# Reshaping a minibinder against a nucleotidyltransferase domain

The surface covered by this 66-residue minibinder comprised a helix, the exposed side of neighbouring strands and the loops around them. It belonged to a polymerase beta nucleotidyltransferase domain-containing protein from Eubacteriales.

Target sequence: MLDDEEWKPMAADQNTREVLTDLKKLLLPAISDRRVKVYLLGSWARGTEKKSSDIDIGIFHPASPGPEFFAQLRDLVEESTVPYRVDIIDLVHADPAFLEKVHKEGIVWSD

Starting binder: SKKIAEKLSLKELKEQIEILEDFIELFIEHIKKEPTEKLIRNYEHSKSLFKEYLKVYEEKEKEENQ

Predicted starting complex, target first:
Amino acid sequence: MLDDEEWKPMAADQNTREVLTDLKKLLLPAISDRRVKVYLLGSWARGTEKKSSDIDIGIFHPASPGPEFFAQLRDLVEESTVPYRVDIIDLVHADPAFLEKVHKEGIVWSD
Amino acid sequence: SKKIAEKLSLKELKEQIEILEDFIELFIEHIKKEPTEKLIRNYEHSKSLFKEYLKVYEEKEKEENQ
Repeated sequence: MLDDEEWKPMAADQNTREVLTDLKKLLLPAISDRRVKVYLLGSWARGTEKKSSDIDIGIFHPASPGPEFFAQLRDLVEESTVPYRVDIIDLVHADPAFLEKVHKEGIVWSD
Repeated sequence: SKKIAEKLSLKELKEQIEILEDFIELFIEHIKKEPTEKLIRNYEHSKSLFKEYLKVYEEKEKEENQ
């Protein structure tokens, strides 16, 4: 019975979460400075995402890149096939309350 | 401010402590180039949170190894 593929374990959302792998493969090569830290944040990091949930990506750049750095990353995602809105967040200038939230749930992507 | 660290598992605490170490190093790099009040405040906040998370981690580690 070659239809056994339908009998895979009950990880029903695993195909949906493949978008995270695709997004990672899109973003990390576009970031040439290997000292840049990249984190998955928010509901997708917590595993509580809904169909309407944005994917939150935090970027901690060791230098002070111009605004074009973030704009280019946002354009890259907009031009991709990723079917979710992606929020790219500059962690260097985030408020302390937001940074504390990052440390509750952040997942390292850049390593 | 809040005791978020006490709600985290040992694994989650270790992951967040590693992230806090990265933040501290990166804030230092920014401060070396151009210290601003916001950068210094964020650096001090990260150090304070690092100390808190490390303390909670050590307490939980002792409890689990009893």

The binder's second helix lay across target Y39, F60 and H103 and reached the loop at H61 to A63, while its third helix met the target around H93 to L99. Each trial made one or more swaps in the working design, meaning the best so far. All structures and binding effects here were computed, and would need confirming by experiment.

## 1. L8->T + Q16->M + L20->R + L26->E

For this variant, binding was expected to be weaker than the starting design's. Binder Q16 and L20 had rested on target H103, which L8 grazed, and L26 on target K37, F60 and P62. New charges against those rings may have been unwelcome, but the variant could not be placed reliably.

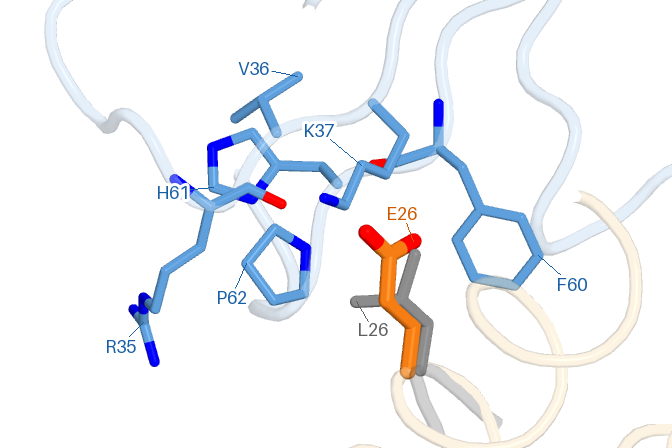
L26->E, laid onto the earlier pose, with the old side chain gray, the new one orange and target residues including K37, F60 and P62 blue. Dashes in these pictures mark polar contacts in a single prediction; the text follows the consensus of the predictions, so the two can differ.

## 2. L26->G

Once L26->G was made, the predicted interaction was greatly strengthened. Glycine gave up the leucine's packing and only brushed target F60 and P62. Elsewhere, binder H30 gained a hydrogen bond to target S64, and N42 to the backbone of target V92, while Q16 and I19 let go of target G106 and V108. Removing bulk probably let the helices settle closer to the loops. This became the working design.

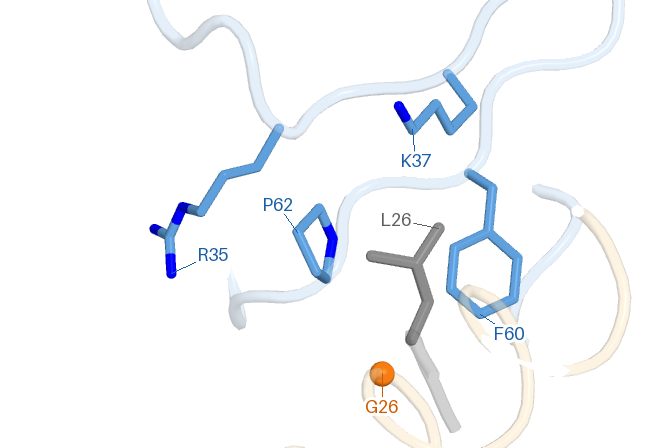
L26->G beside target K37, F60 and P62.

## 3. K11->E + Q16->N + H30->I + K33->R

Introduced into the working design, these swaps produced a large loss in predicted binding. Binder H30 had hydrogen-bonded to target S64 and the backbone of H61 and A63; isoleucine still packed there but could make no such bonds. That seemed the likeliest cost, since binder N16 stayed on target H103, R33 gained backbone bonds to target P62 and A63, and position 11 made no lasting contact.

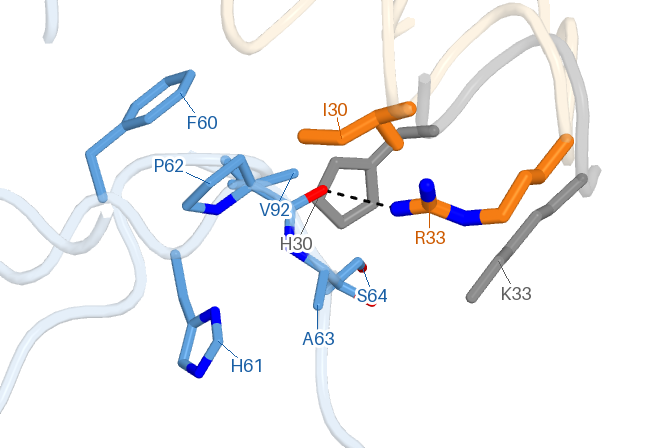
H30->I + K33->R beside target F60 to S64 and V92.

## 4. K33->R + K38->F

The computed outcome for this pair, against the working design, was a large loss. Binder K33 had only skimmed target S64, but K38 had bonded to the backbone of target H93 and formed a salt bridge with D95. Phenylalanine could do neither, a plausible cause, although no trustworthy complex emerged.

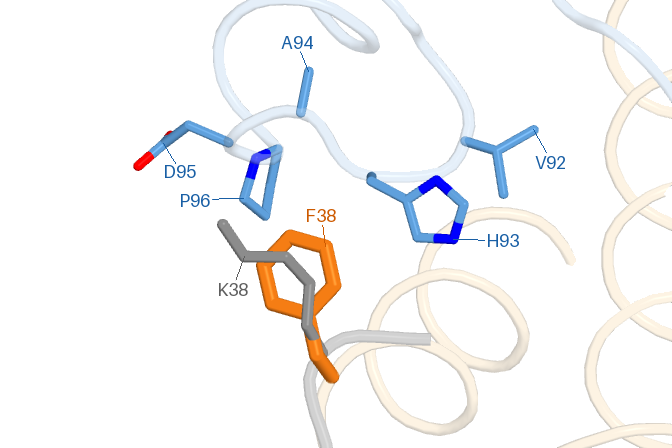
K38->F beside target H93, A94 and D95.

## 5. E15->H + K33->R + L39->Y + R41->K

With these swaps, binding was expected to be stronger than the working design's. Binder H15 reached the backbone of target G106, where glutamate had held no steady contact, and R33 bonded to the backbone of target P62. The binder's new Y39 packed against target V92 and H93, which leucine had hardly reached, and hydrogen-bonded to H93. Together these apparently outweighed the losses, including binder R41's contact with target P96. All four swaps were carried forward.

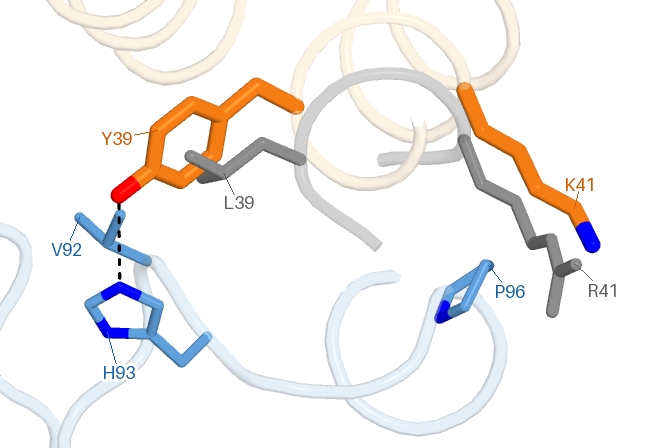
L39->Y + R41->K beside target V92, H93 and P96.

## 6. G26->D + N42->I + L49->Y + Y53->Q

Once these swaps were made, the modelled interaction was severely undermined, leaving no dependable pose. Binder N42 had bonded to the backbone of target A94, while L49 and Y53 had leaned on target H103. Isoleucine lacked the amide for that bond, and aspartate put bulk and charge near target F60; either could have contributed.

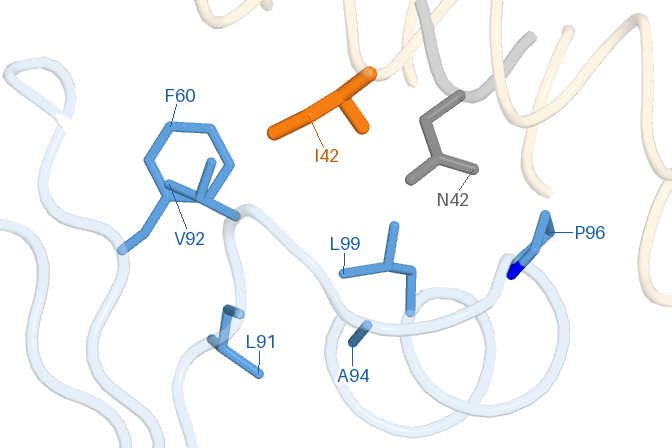
N42->I beside target V92, A94 and L99.

## 7. H15->Y + Q16->R + F27->Y + H30->E

In the working design, this set produced a steep drop in predicted binding, and the binder's position became uncertain. Binder H15 and Q16 had held target G106 and H103, F27 had nestled among target F60, V92 and L99, and H30 had bonded along the backbone of target H61 to A63. With so much disturbed, no single swap could be blamed.

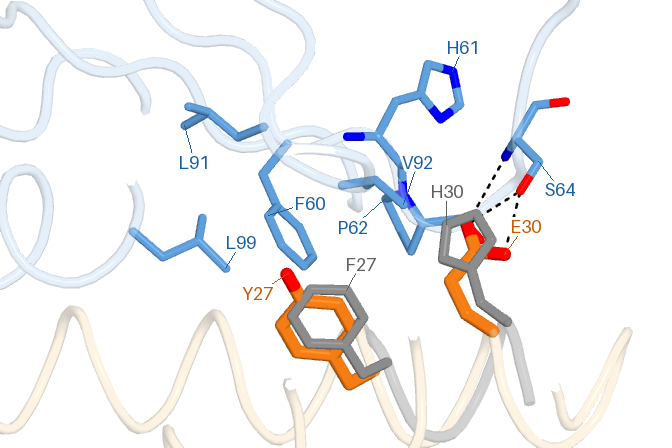
H30->E + F27->Y beside target F60, P62, V92 and L99.

## 8. I19->F + D22->W

Compared with the working design, the predicted result for this pair was a heavy loss. Binder I19 had fitted among target Y39, H103 and V108, and D22 had formed a salt bridge with target K37. The large rings removed that charge pairing and may have crowded the strands, though there was no reliable structure to check.

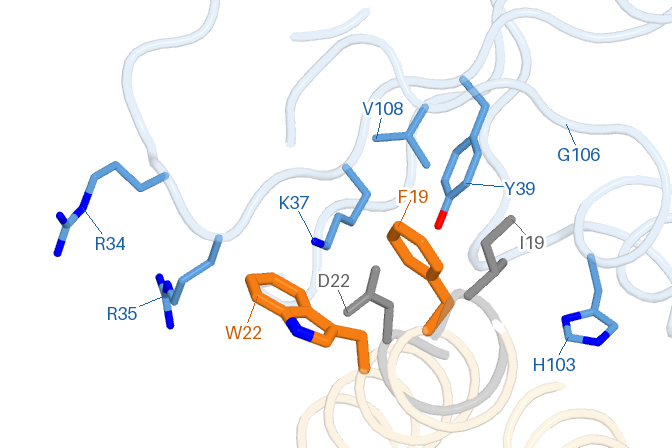
I19->F + D22->W beside target K37, Y39, H103 and V108.

## 9. H30->E

For H30->E alone, binding was expected to be far weaker than the working design's. No convincing pose was found, but the chemistry suggested a reason. Histidine can donate hydrogen bonds to backbone carbonyls, such as those of target H61 to A63, whereas a charged glutamate can only accept them.

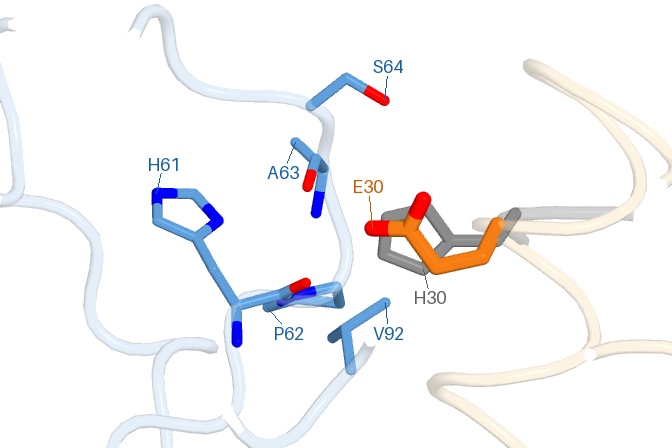
H30->E, laid onto the earlier pose, beside target H61 to S64 and V92.

## 10. D22->E + F23->R + H30->F + H45->E

With these swaps in place, the predicted interaction was badly weakened and its geometry unresolved. Binder F23 had sat among target Y39, F60, L99 and V102, a greasy patch probably ill suited to arginine. The set also removed H30's hydrogen-bonding groups, lengthened the acid beside target K37 and put another where binder H45 had bonded to target E100.

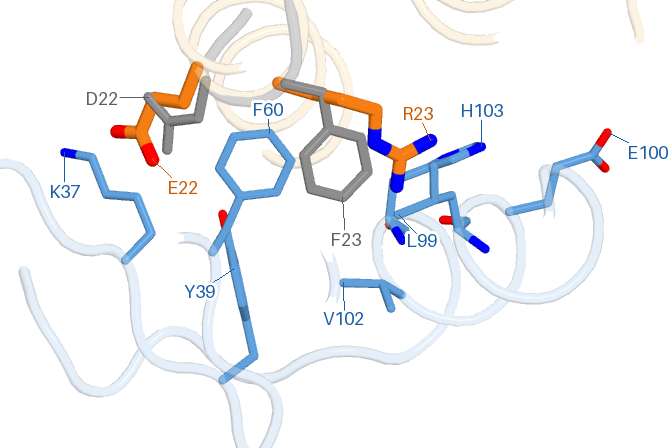
F23->R + D22->E, laid onto the earlier pose, beside target K37, Y39, F60 and V102.

## 11. Q16->R + G26->L + H30->E + K47->R

Added to the working design, these swaps produced a large computed loss, with no clear placement. Binder Q16 had bonded to target H103, and K47 had no regular partner. The likelier culprits were glutamate at 30 and leucine at 26, both near target P62 and each already disfavored in a single-swap comparison.

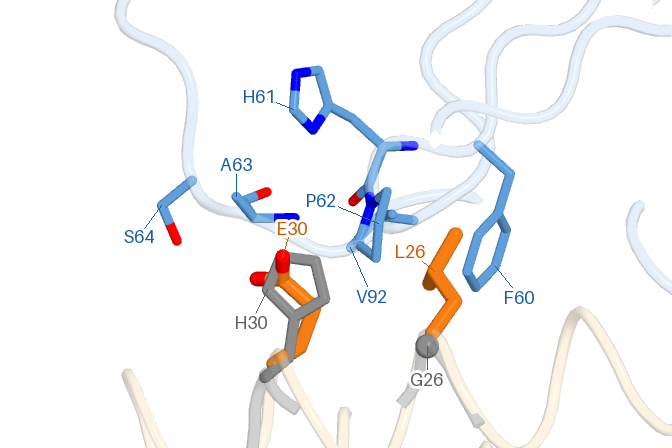
H30->E + G26->L, laid onto the earlier pose, beside target F60 to S64.

## 12. F27->V + H30->Y

The modelled outcome for this pair, relative to the working design, was a major loss. Valine would fill less of the space binder F27 had occupied against target F60, V92 and L99, and tyrosine was probably too long to reproduce H30's loop bonds. The pose was too uncertain to test either idea.

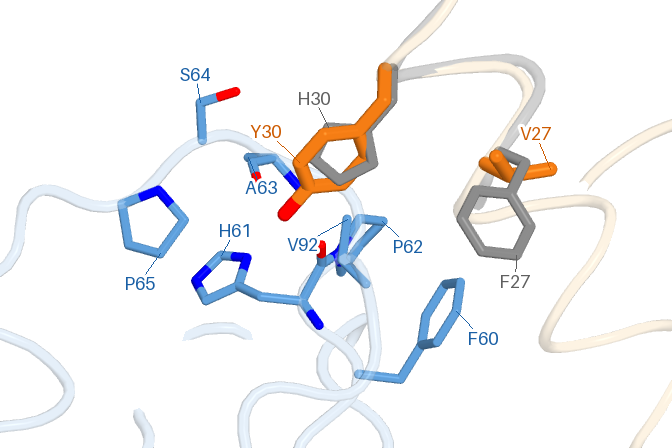
H30->Y + F27->V, laid onto the earlier pose, beside target F60, P62 and V92.

## 13. K38->E

For K38->E, expected binding was much weaker than the working design's, and the complex was poorly defined. The lysine had hydrogen-bonded to the backbone of target H93. Reversing its charge removed a donor and presumably invited repulsion from nearby target D95.

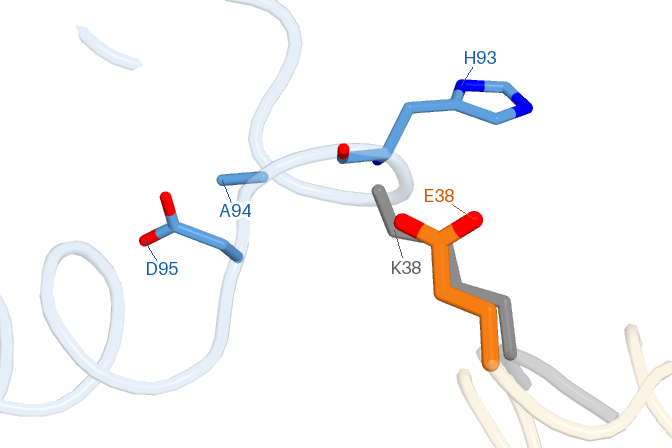
K38->E beside target H93, A94 and D95.

## 14. I4->E + Y53->K

Once I4->E + Y53->K was made, the predicted interaction was strengthened. Binder I4 had scarcely touched target K104, whereas glutamate formed a salt bridge with it. Binder K53 kept the tyrosine's packing on target H103 and added a hydrogen bond, as Q16 lost its own bond to that residue. Polar partners seemed to suit this end of the target helix, though neither swap was tried alone. Both were kept.

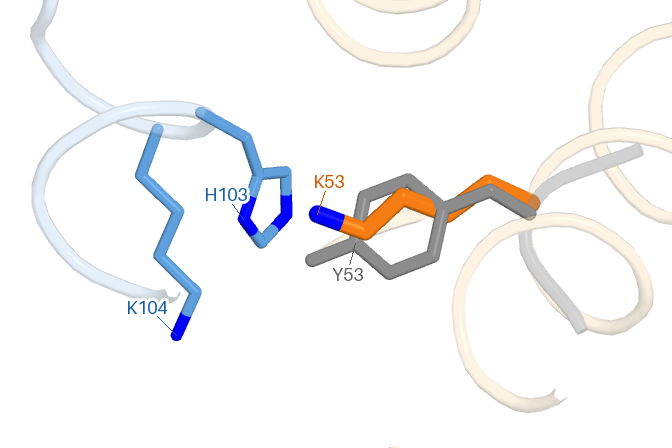
Y53->K beside target H103 and K104.

## 15. H15->E + F27->V + R33->T + Y39->R

Introduced into the new working design, these swaps produced a sharp fall in predicted binding and no credible pose. Binder H15, R33 and Y39 had hydrogen-bonded to target G106, P62 and H93, respectively. Replacing them all while shrinking F27 probably eroded both the polar rim and the hydrophobic centre.

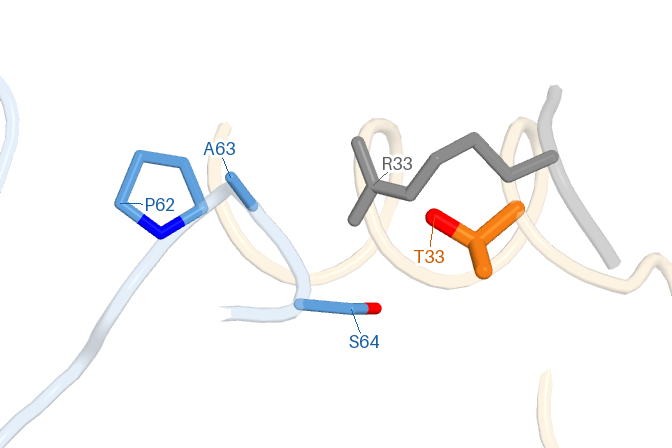
R33->T, laid onto the earlier pose, beside target P62, A63 and S64.

## 16. I19->H

Against the working design, the computed outcome for I19->H was a large loss. Histidine touched target Y39, H103 and V108 just as isoleucine had, and binder F23 even gained contact with H103, so the contacts did not explain the result. Partly burying a polar ring was one possible cost.

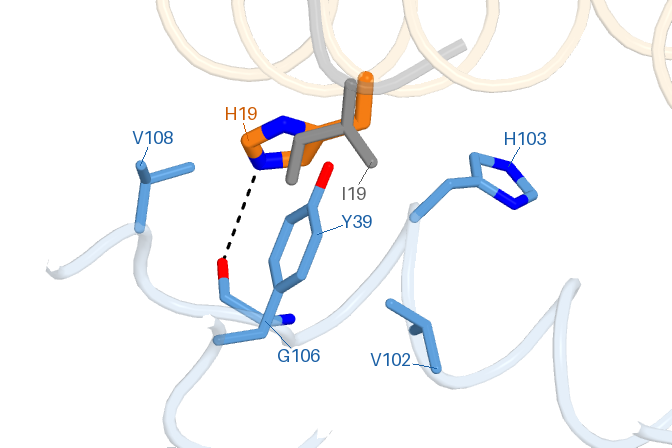
I19->H among target Y39, H103 and V108.

## 17. K38->F

For K38->F alone, binding was expected to be far weaker than the working design's. The ring still lay against target H93 but lost the backbone hydrogen bond. Binder N42 also released target A94 and L99, and H45 released target P96. The third helix appeared to loosen, which a new bond from binder D22 to target Y39 did not offset.

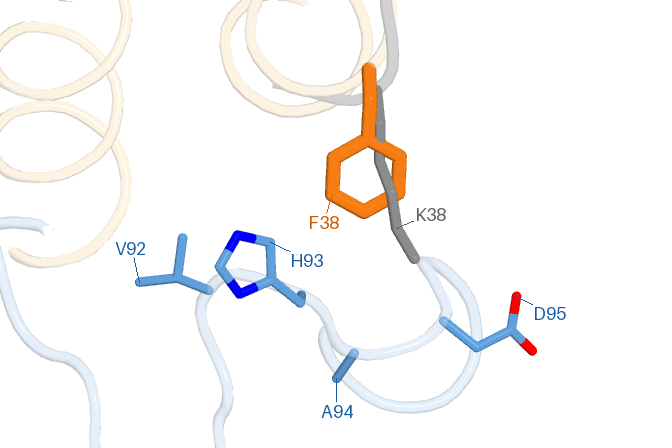
K38->F beside target V92 to D95.

## 18. H45->E

Once H45->E was made, the modelled interaction was greatly undermined. The histidine had rested on target P96 and, in an earlier working design, bonded to target E100. Repulsion between the glutamates was a reasonable guess, but the variant had no settled pose.

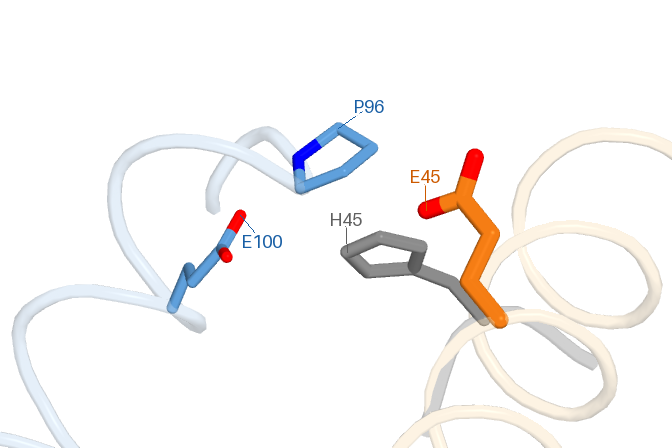
H45->E, laid onto the earlier pose, beside target P96 and E100.

## What this target wants from a binder

The best design came from trial 14 and carried I4->E + E15->H + L26->G + K33->R + L39->Y + R41->K + Y53->K. Its interface was confidently modelled, and its predicted binding was far better than at the start.

Final binder: SKKEAEKLSLKELKHQIEILEDFIEGFIEHIKREPTEKYIKNYEHSKSLFKEKLKVYEEKEKEENQ

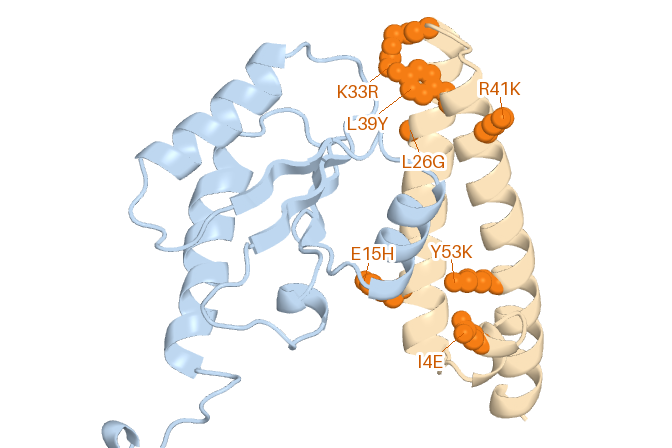
The final complex, with the target pale blue, the binder pale orange and side chains that differ from the start as orange spheres.

The predictions favored a hydrophobic centre, with binder I19, F23 and F27 covering target Y39, F60, V92, L99 and V102, and glycine beside it at binder position 26. Of those hydrophobic residues, only I19 was tested alone.

Around that centre they favored hydrogen-bond donors facing the backbone of the target's loops, most clearly binder H30 at target H61 to A63 and binder K38 at target H93. Binder H15, R33 and Y39 extended this polar rim, and E4 and K53 paired with target K104 and H103, although these gains came only in groups.

The predictions argued against leucine at binder position 26, histidine at 19 and phenylalanine at 38. They also disfavored glutamate at 30, 38 or 45, where it would probably face backbone carbonyls or the target's own acids, D95 and E100.